# Shaping a minibinder for guanylate kinase

The target is guanylate kinase from Pasteurellaceae, an enzyme that phosphorylates GMP. The sequence used may cover only part of the protein.

Target sequence: MKTIFILPPSREELKKRLVGRGQDSEETIAKRMAEAKSEISHYSEFDYVIVNDDFQQALSELKAILTAERLKLASQEIRHKALIEQLLAK

Starting binder, 88 residues: MSDSERRRLAFLAMSEGGPQRIEFDFDSKSDELIEKILTFALYADENALDEPERIVESLTDEEFDLLFAAFGAALRDRYAEALREYRQ

Backbone model:
């Protein structure tokens, strides 16, 4: 099991994304900002962190994590067991 | 509650915008499903309008459950809130 935390690129963008299209009061928005800050304070507990500024760059980074995790020995031994057995056979 | 209503409530909980947390086992899912989960997470963070819903509509019930499970504890709190509002 691996964990990934996705961050907005700035405080201004975080607020914009939390407001969205809602008609929320300033008080509600402030509460959501505080909740987001609390979530972000746990960033160091995650295996990976990426910043979602440019969507395609962020997606490429997430795909790189996927590729790297699948290349780990434990995963590749399972995935290629038959090949490894074949190469080691007499 | 029907599977369709459950999926709708879970979708609403996931689509509020802001930081996203993904937790999953990369070995238990197809590459296609993983890409959909990652794409969904980016759109959810951006609070995108239609793209998250289109992704969810493309999923089987089993794939949706895997996507929902990947978003962890923060999603459970939002889902519980959406469920309370639905009952009203």
């Amino acid at each position: 099991m691996k964990t990934i935390f996705i961050l907005p690129p700035s405080r201004e963008e975080l607020k914009k994304r939390l407001v969205g299209r809602g008609q929320d009061s300033e008080e509600t928005i402030a509460k959501r900002m505080a909740e987001a800050k609390s979530e972000i304070s746990h960033y160091s507990e995650f295996d990976y962190v990426i910043v979602n500024d440019d969507f395609q760059q962020a997606l490429s980074e997430l795909k790189a994590i996927l590729t790297a995790e699948r290349l780990k020995l434990a995963s590749q031994e399972i995935r290629h067991k038959a090949l490894i057995e074949q190469l080691l056979a007499k | 509650m029907s599977d369709s209503e459950r999926r709708r409530l879970a979708f609403l909980a996931m689509s509020e915008g802001g930081p996203q947390r993904i937790e999953f086992d990369f070995d238990s899912k197809s590459d296609e499903l993983i890409e959909k989960i990652l794409t969904f997470a980016l759109y959810a963070d951006e609070n995108a309008l239609d793209e998250p819903e289109r992704i969810v509509e493309s999923l089987t019930d089993e794939e949706f459950d895997l996507l929902f499970a990947a978003f962890g504890a923060a999603l459970r709190d939002r889902y519980a809130e959406a469920l309370r509002e639905y009952r009203q």

The site combines a strand, K2 to I6, with a largely nonpolar helical face, F55 to L66. R17, N52 and R70 lie around its edges. Every structure and binding effect described here is a computational prediction, not a measurement.

Each design is compared with the baseline, the best binder so far. Replacements are always in the binder, and target residues are marked as such.

## 1. Positions 20 and 38

Does the design with Q to M at position 20 and L to M at position 38 at least match the baseline? Yes, and it is predicted to surpass it.

M20 keeps the backbone pairing and packing with target I6. In the binder's second helix, L38 touches only target L62, whereas flexible M38 also reaches target K63 and L66. Broader packing may help, though neither replacement is tested alone. Hydrogen bonds to target R70 and S75 disappear. Both replacements carry forward.

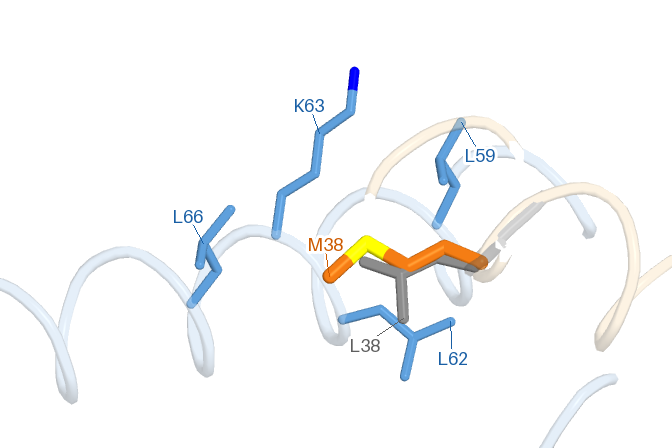
L to M at position 38 beside target L59, L62, K63 and L66, with the old side chain gray, the new one orange and target residues blue. Dashes in these pictures mark polar contacts in a single prediction; the description keeps to bonds found in a majority of the models.

## 2. Positions 42 and 46

True or false: L to D at position 42 with E to M at position 46 changes binding very little. False; predicted binding deteriorates sharply, and no reliable complex emerges.

Baseline L42 nestles among target I6, N52, F55, A58, L59 and L62, while E46 hydrogen-bonds to target N52. Burying a charge in that greasy pocket is probably costly, and methionine gives up the polar end of E46. The baseline stays.

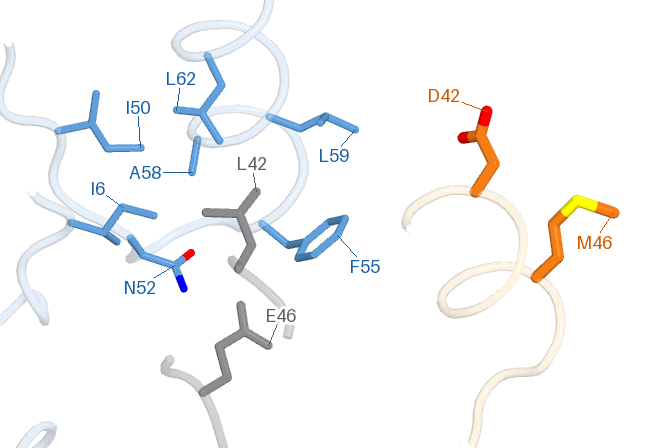
L to D at position 42 and E to M at position 46, laid onto the earlier pose near target N52, F55 and L62.

## 3. Positions 42 and 45

Is complex formation favoured by L to M at position 42 with D to Y at position 45? It is strongly disfavoured in the prediction, which finds no dependable arrangement.

Methionine stays nonpolar but lacks leucine's branched shape. Tyrosine adds bulk where D45 forms a salt bridge with target R17 and a hydrogen bond with target N52. Either could spoil the fit, and neither is kept.

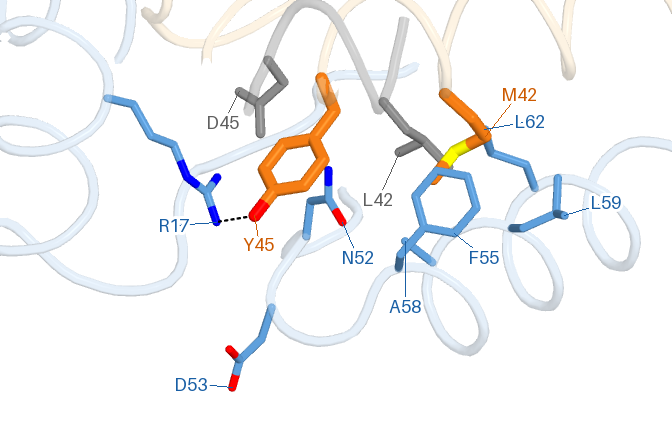
L to M at position 42 and D to Y at position 45, with target R17, N52, F55 and L62.

## 4. Positions 34 and 35

Are I to F at position 34 and E to M at position 35 harmful or helpful to the complex? They are predicted to be very harmful, leaving the binder's placement uncertain.

Baseline I34 rests on target L66, and E35 pairs with the charge of target K63. The ring may crowd the helices, while methionine cannot form that salt bridge. Both are dropped.

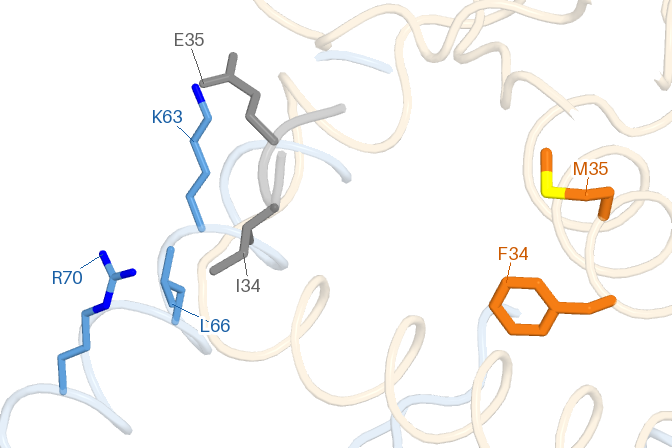
I to F at position 34 and E to M at position 35, overlaid on the earlier pose beside target K63, L66 and R70.

## 5. Positions 16 and 45

Are E to G at position 16 and D to Q at position 45 harmful or helpful? Helpful, going by the prediction.

Q45 trades the salt bridge with target R17 for a hydrogen bond, keeps its contacts with target I6 and N52, and reaches target P8. A longer, neutral polar side chain seems to suit this spot. The loop change may also contribute, although G16 loses a backbone hydrogen bond to target R32 and only grazes the target. Both join the baseline.

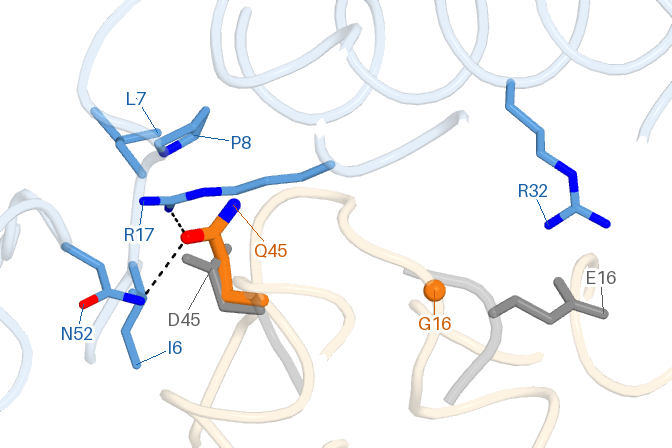
D to Q at position 45 and E to G at position 16, with target I6, P8, R17, R32 and N52.

## 6. Positions 21 and 45

Does R to V at position 21 with Q to K at position 45 give a binder as good as the baseline? No, it is predicted to fall far short.

V21 still touches target F46 and adds target F5. K45, however, loses the hydrogen bonds of Q45 and brings a positive charge close to target R17, making repulsion a likely cause. Binder E46 also loses its bond to target N52. The baseline stands.

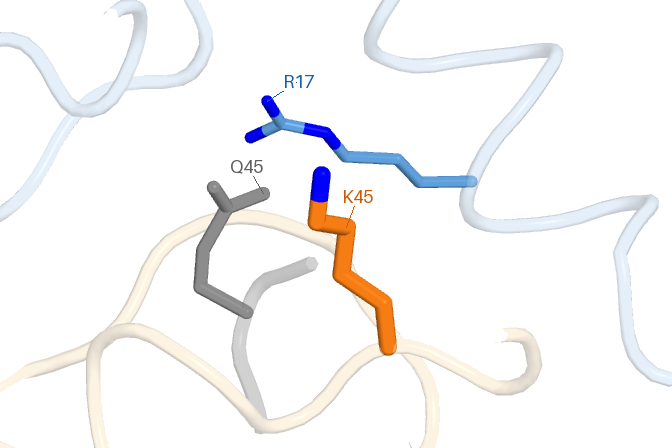
Q to K at position 45 beside target R17, with the old binder laid onto the new pose.

## 7. Positions 11 and 24

True or false: F to V at position 11 with F to L at position 24 barely alters binding. False; predicted binding improves.

Position 11 has no lasting target contact before or after. L24 keeps the backbone pairing with target K2 but loses the ring's packing on target I4. Binder F26 and K29 regain backbone hydrogen bonds to target R70, while E35 loses its salt bridge and M38 some packing. This mixed exchange does not clearly explain the gain. Both replacements are kept.

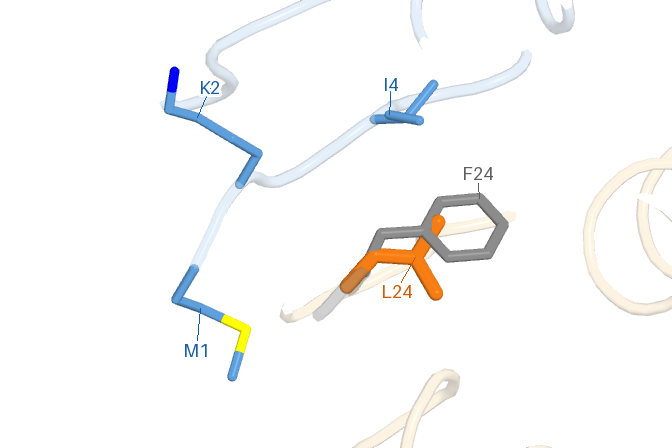
F to L at position 24 next to target M1, K2 and I4.

## 8. Positions 22 and 46

Is complex formation favoured or disfavoured by I to L at position 22 with E to Q at position 46? Neither; the prediction hardly moves.

Like isoleucine, L22 pairs with the backbone of target I4 and leans on target I6. Q46 keeps the hydrogen bond to target N52 and adds one to the backbone of target D53. Both appear tolerated, but neither is adopted.

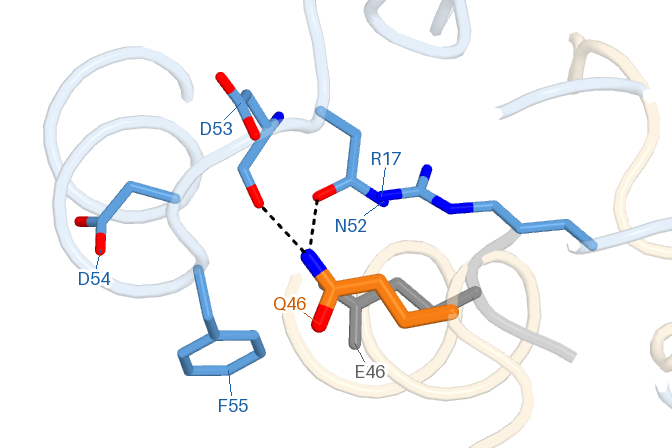
E to Q at position 46 among target R17, N52, D53 and F55.

## 9. Positions 21 and 46

Are R to Q at position 21 and E to Q at position 46 harmful or helpful to the complex? They are predicted to be roughly neutral.

Q21 lies against target F5 and F46 as arginine does, suggesting that this contact needs no charge. Q46 again bonds to target N52 and D53, and now touches target F55, without evident benefit. The baseline is unchanged.

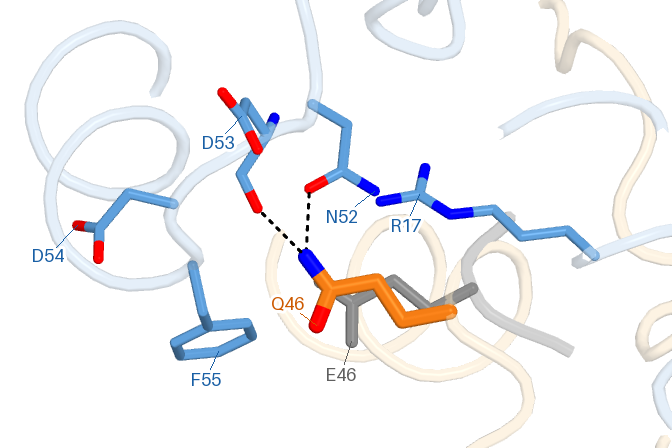
E to Q at position 46, shown with target N52, D53, D54 and F55.

## 10. Positions 29 and 49

Are K to R at position 29 and L to V at position 49 harmful or helpful? Neither, according to the prediction.

Position 29 bonds to target R70 through its backbone, which arginine supplies equally well. L49 only brushes target R21, so shortening it probably sacrifices little. Neither replacement is retained.

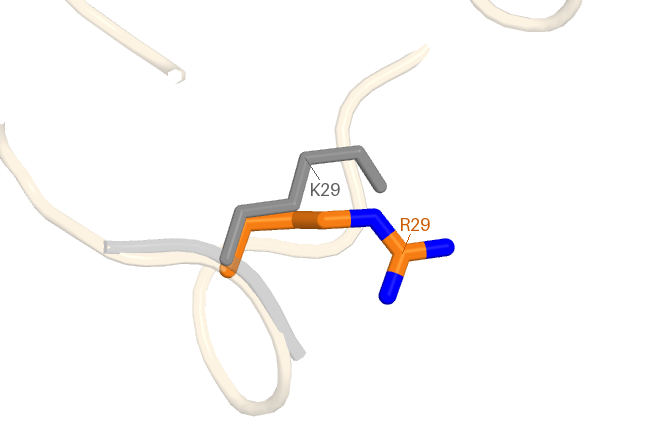
K to R at position 29, with no target residue near enough to draw.

## 11. Positions 35 and 49

Does E to D at position 35 with L to Y at position 49 keep up with the baseline? Yes, it is predicted to roughly match it.

Shorter D35 exchanges packing on target K63 and L66 for a salt bridge with target K63. Larger Y49 settles against target R21. These contacts bring no apparent net advantage, so the baseline stays.

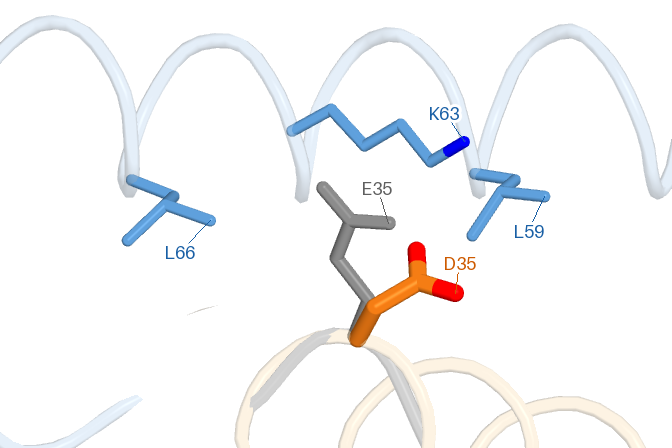
E to D at position 35 near target L59, K63 and L66.

## 12. Positions 12, 15, 21 and 23

True or false: L to E at position 12, S to V at position 15, R to Q at position 21 and E to S at position 23 together change binding very little. False; predicted binding improves.

Position 15, previously without a steady contact, now makes a backbone hydrogen bond to target R21. Binder N47 also bonds to that arginine, and E12 comes just within reach. Q21 preserves the packing on target F5 and F46, while position 23 still only skims the target's strand. Engaging target R21 may help, but no single replacement can be credited. All four carry forward.

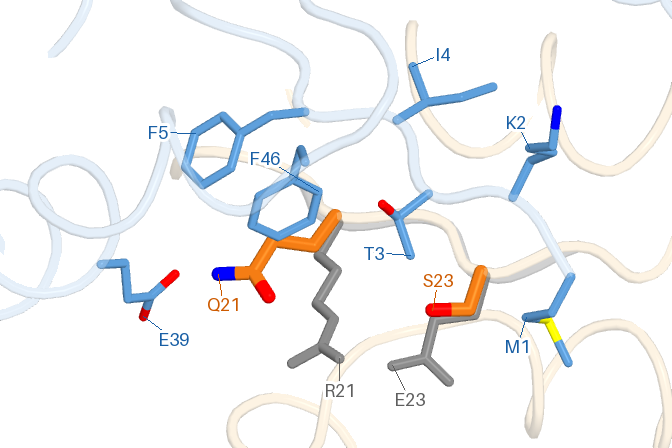
R to Q at position 21 and E to S at position 23, with target M1 to F5 and F46.

## 13. Positions 38, 43, 45 and 47

Is complex formation favoured by M to A at position 38, Y to H at position 43, Q to W at position 45 and N to H at position 47? It is heavily disfavoured in the prediction, with no trustworthy pose.

The smaller residues at 38 and 43 probably weaken packing on target L62 and F55. The rings at 45 and 47 may disrupt the hydrogen bonds that Q45 and N47 make around target R17. The causes cannot be separated, and all are discarded.

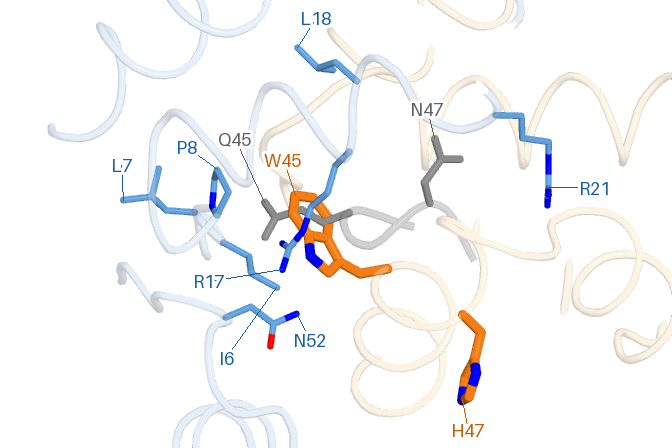
Q to W at position 45 and N to H at position 47, near target I6, R17, R21 and N52.

## 14. Positions 19 and 22

Are P to F at position 19 and I to W at position 22 harmful or helpful to the complex? They are predicted to be very harmful.

F19 retains target F5, A36 and E39 but loses target I40, along with proline's rigidity just before the binder's strand. W22 keeps its backbone pairing, yet its side chain shifts from target I6 to target I4 and L62. Backbone bonds to target R21 and R70 vanish, so the added bulk may displace the neighbouring loops. The baseline holds.

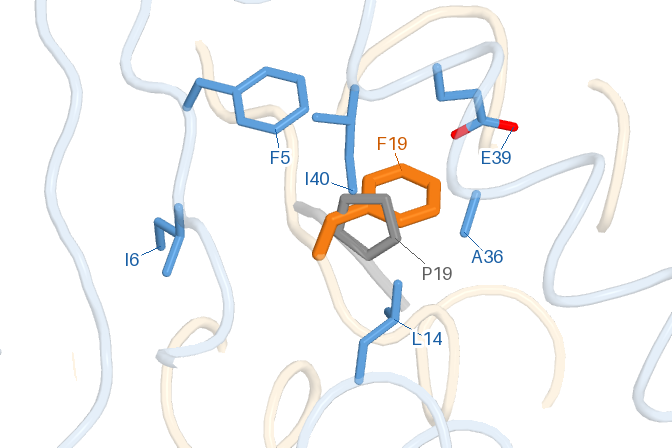
P to F at position 19 among target F5, A36, E39 and I40.

## 15. Positions 22 and 27

Are I to V at position 22 and D to S at position 27 harmful or helpful? Neither, as far as the prediction shows.

V22 stops touching target I6 but still pairs with target I4. Like leucine earlier, a modest aliphatic residue seems sufficient. Position 27 is at the fringe near target R70 either way. Neither replacement is taken up.

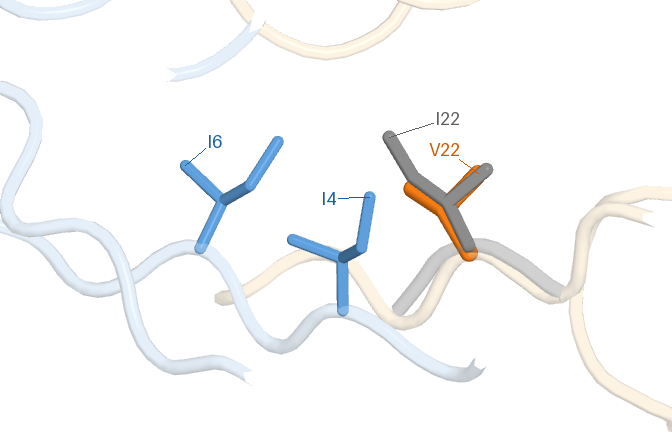
I to V at position 22 beside target I4 and I6.

## 16. Positions 31 and 46

Does D to E at position 31 with E to K at position 46 at least equal the baseline? No, it is predicted to fall short.

E31 preserves the salt bridge with target R70 and the contact with target L66. K46 reaches the backbone of target D53, but loses the hydrogen bond to target N52 and sits close to positive target R17. Since neutral glutamine is tolerated here, repulsion seems likelier than a need for negative charge. Both are set aside.

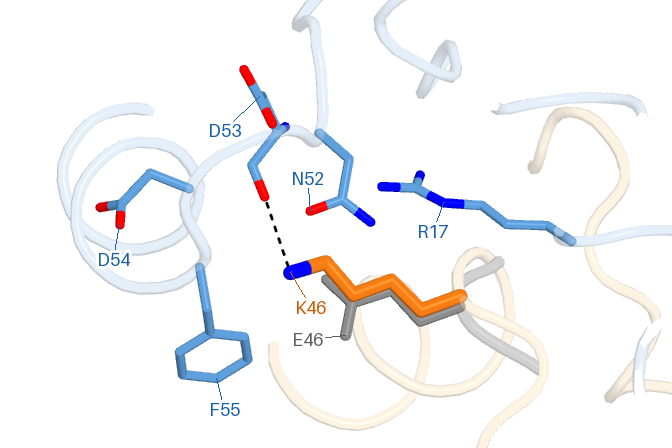
E to K at position 46 with target R17, N52 and D53.

## 17. Positions 15, 16, 34 and 49

True or false: V to F at position 15, G to S at position 16, I to K at position 34 and L to V at position 49 leave binding much the same. False; predicted binding deteriorates greatly.

F15 packs against target R21 in place of the backbone hydrogen bond, and binder N47 loses its bond there too. S16 remains peripheral, and V49, tolerated earlier, loses only a faint contact. K34 still touches target L66 but puts a charge against that nonpolar side chain. Backbone bonds to target R70 also go. Positions 15 and 34 are plausible causes, though neither is isolated. The baseline remains.

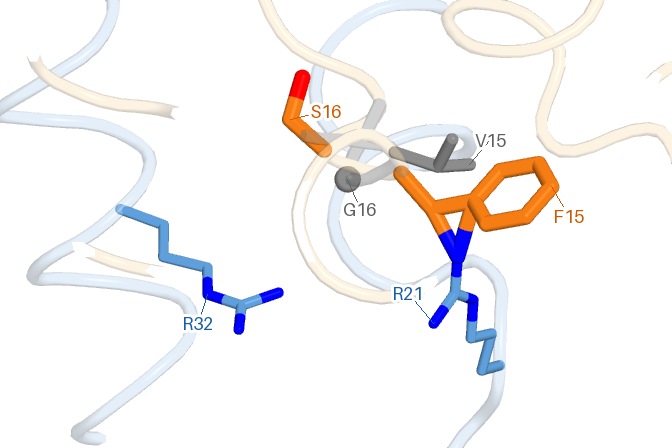
G to S at position 16 and V to F at position 15, with target R21 and R32.

## What the predictions favour

The best binder is design 12, which also carries the replacements from designs 1, 5 and 7. It is predicted to bind far better than the starting binder, with a confidently modelled interface.

Final sequence: MSDSERRRLAVEAMVGGGPMQISLDFDSKSDELIEKIMTFALYAQENALDEPERIVESLTDEEFDLLFAAFGAALRDRYAEALREYRQ

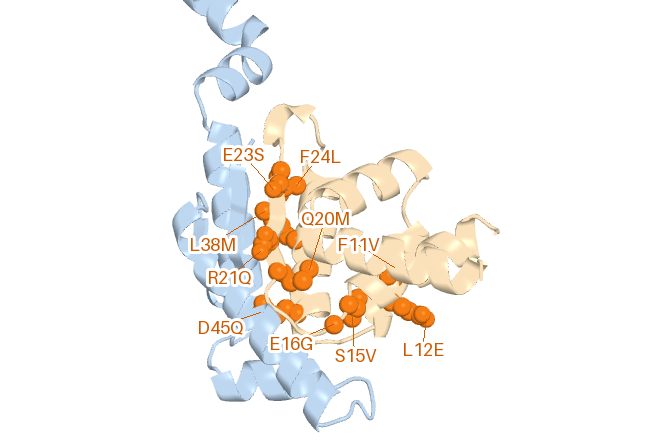
The whole final complex, with the target pale blue, the binder pale orange and side chains that differ from the start as orange spheres.

The predictions favour a binder strand whose positions 20, 22 and 24 pair with the backbone of target I6, I4 and K2. Proline at 19 leads into it, and isoleucine, leucine or valine suits 22. Alongside, a helix covers the target's nonpolar face, with L42 in the pocket, M38 on target L62, I34 on target L66 and Y43 on target F55.

At the polar edges, the favoured choices are glutamine at 45 and glutamate or glutamine at 46, bonding to target N52. Binder N47 and the backbone at 15 engage target R21, and an acid at 31 faces target R70. Positions 27, 29 and 49 appear more forgiving.

The predictions argue against lysine at 45 or 46 near target R17, aromatic rings at 19, 22, 34 or 45, and replacing L42 or I34. These warnings remain inferences, because every design changes several residues together.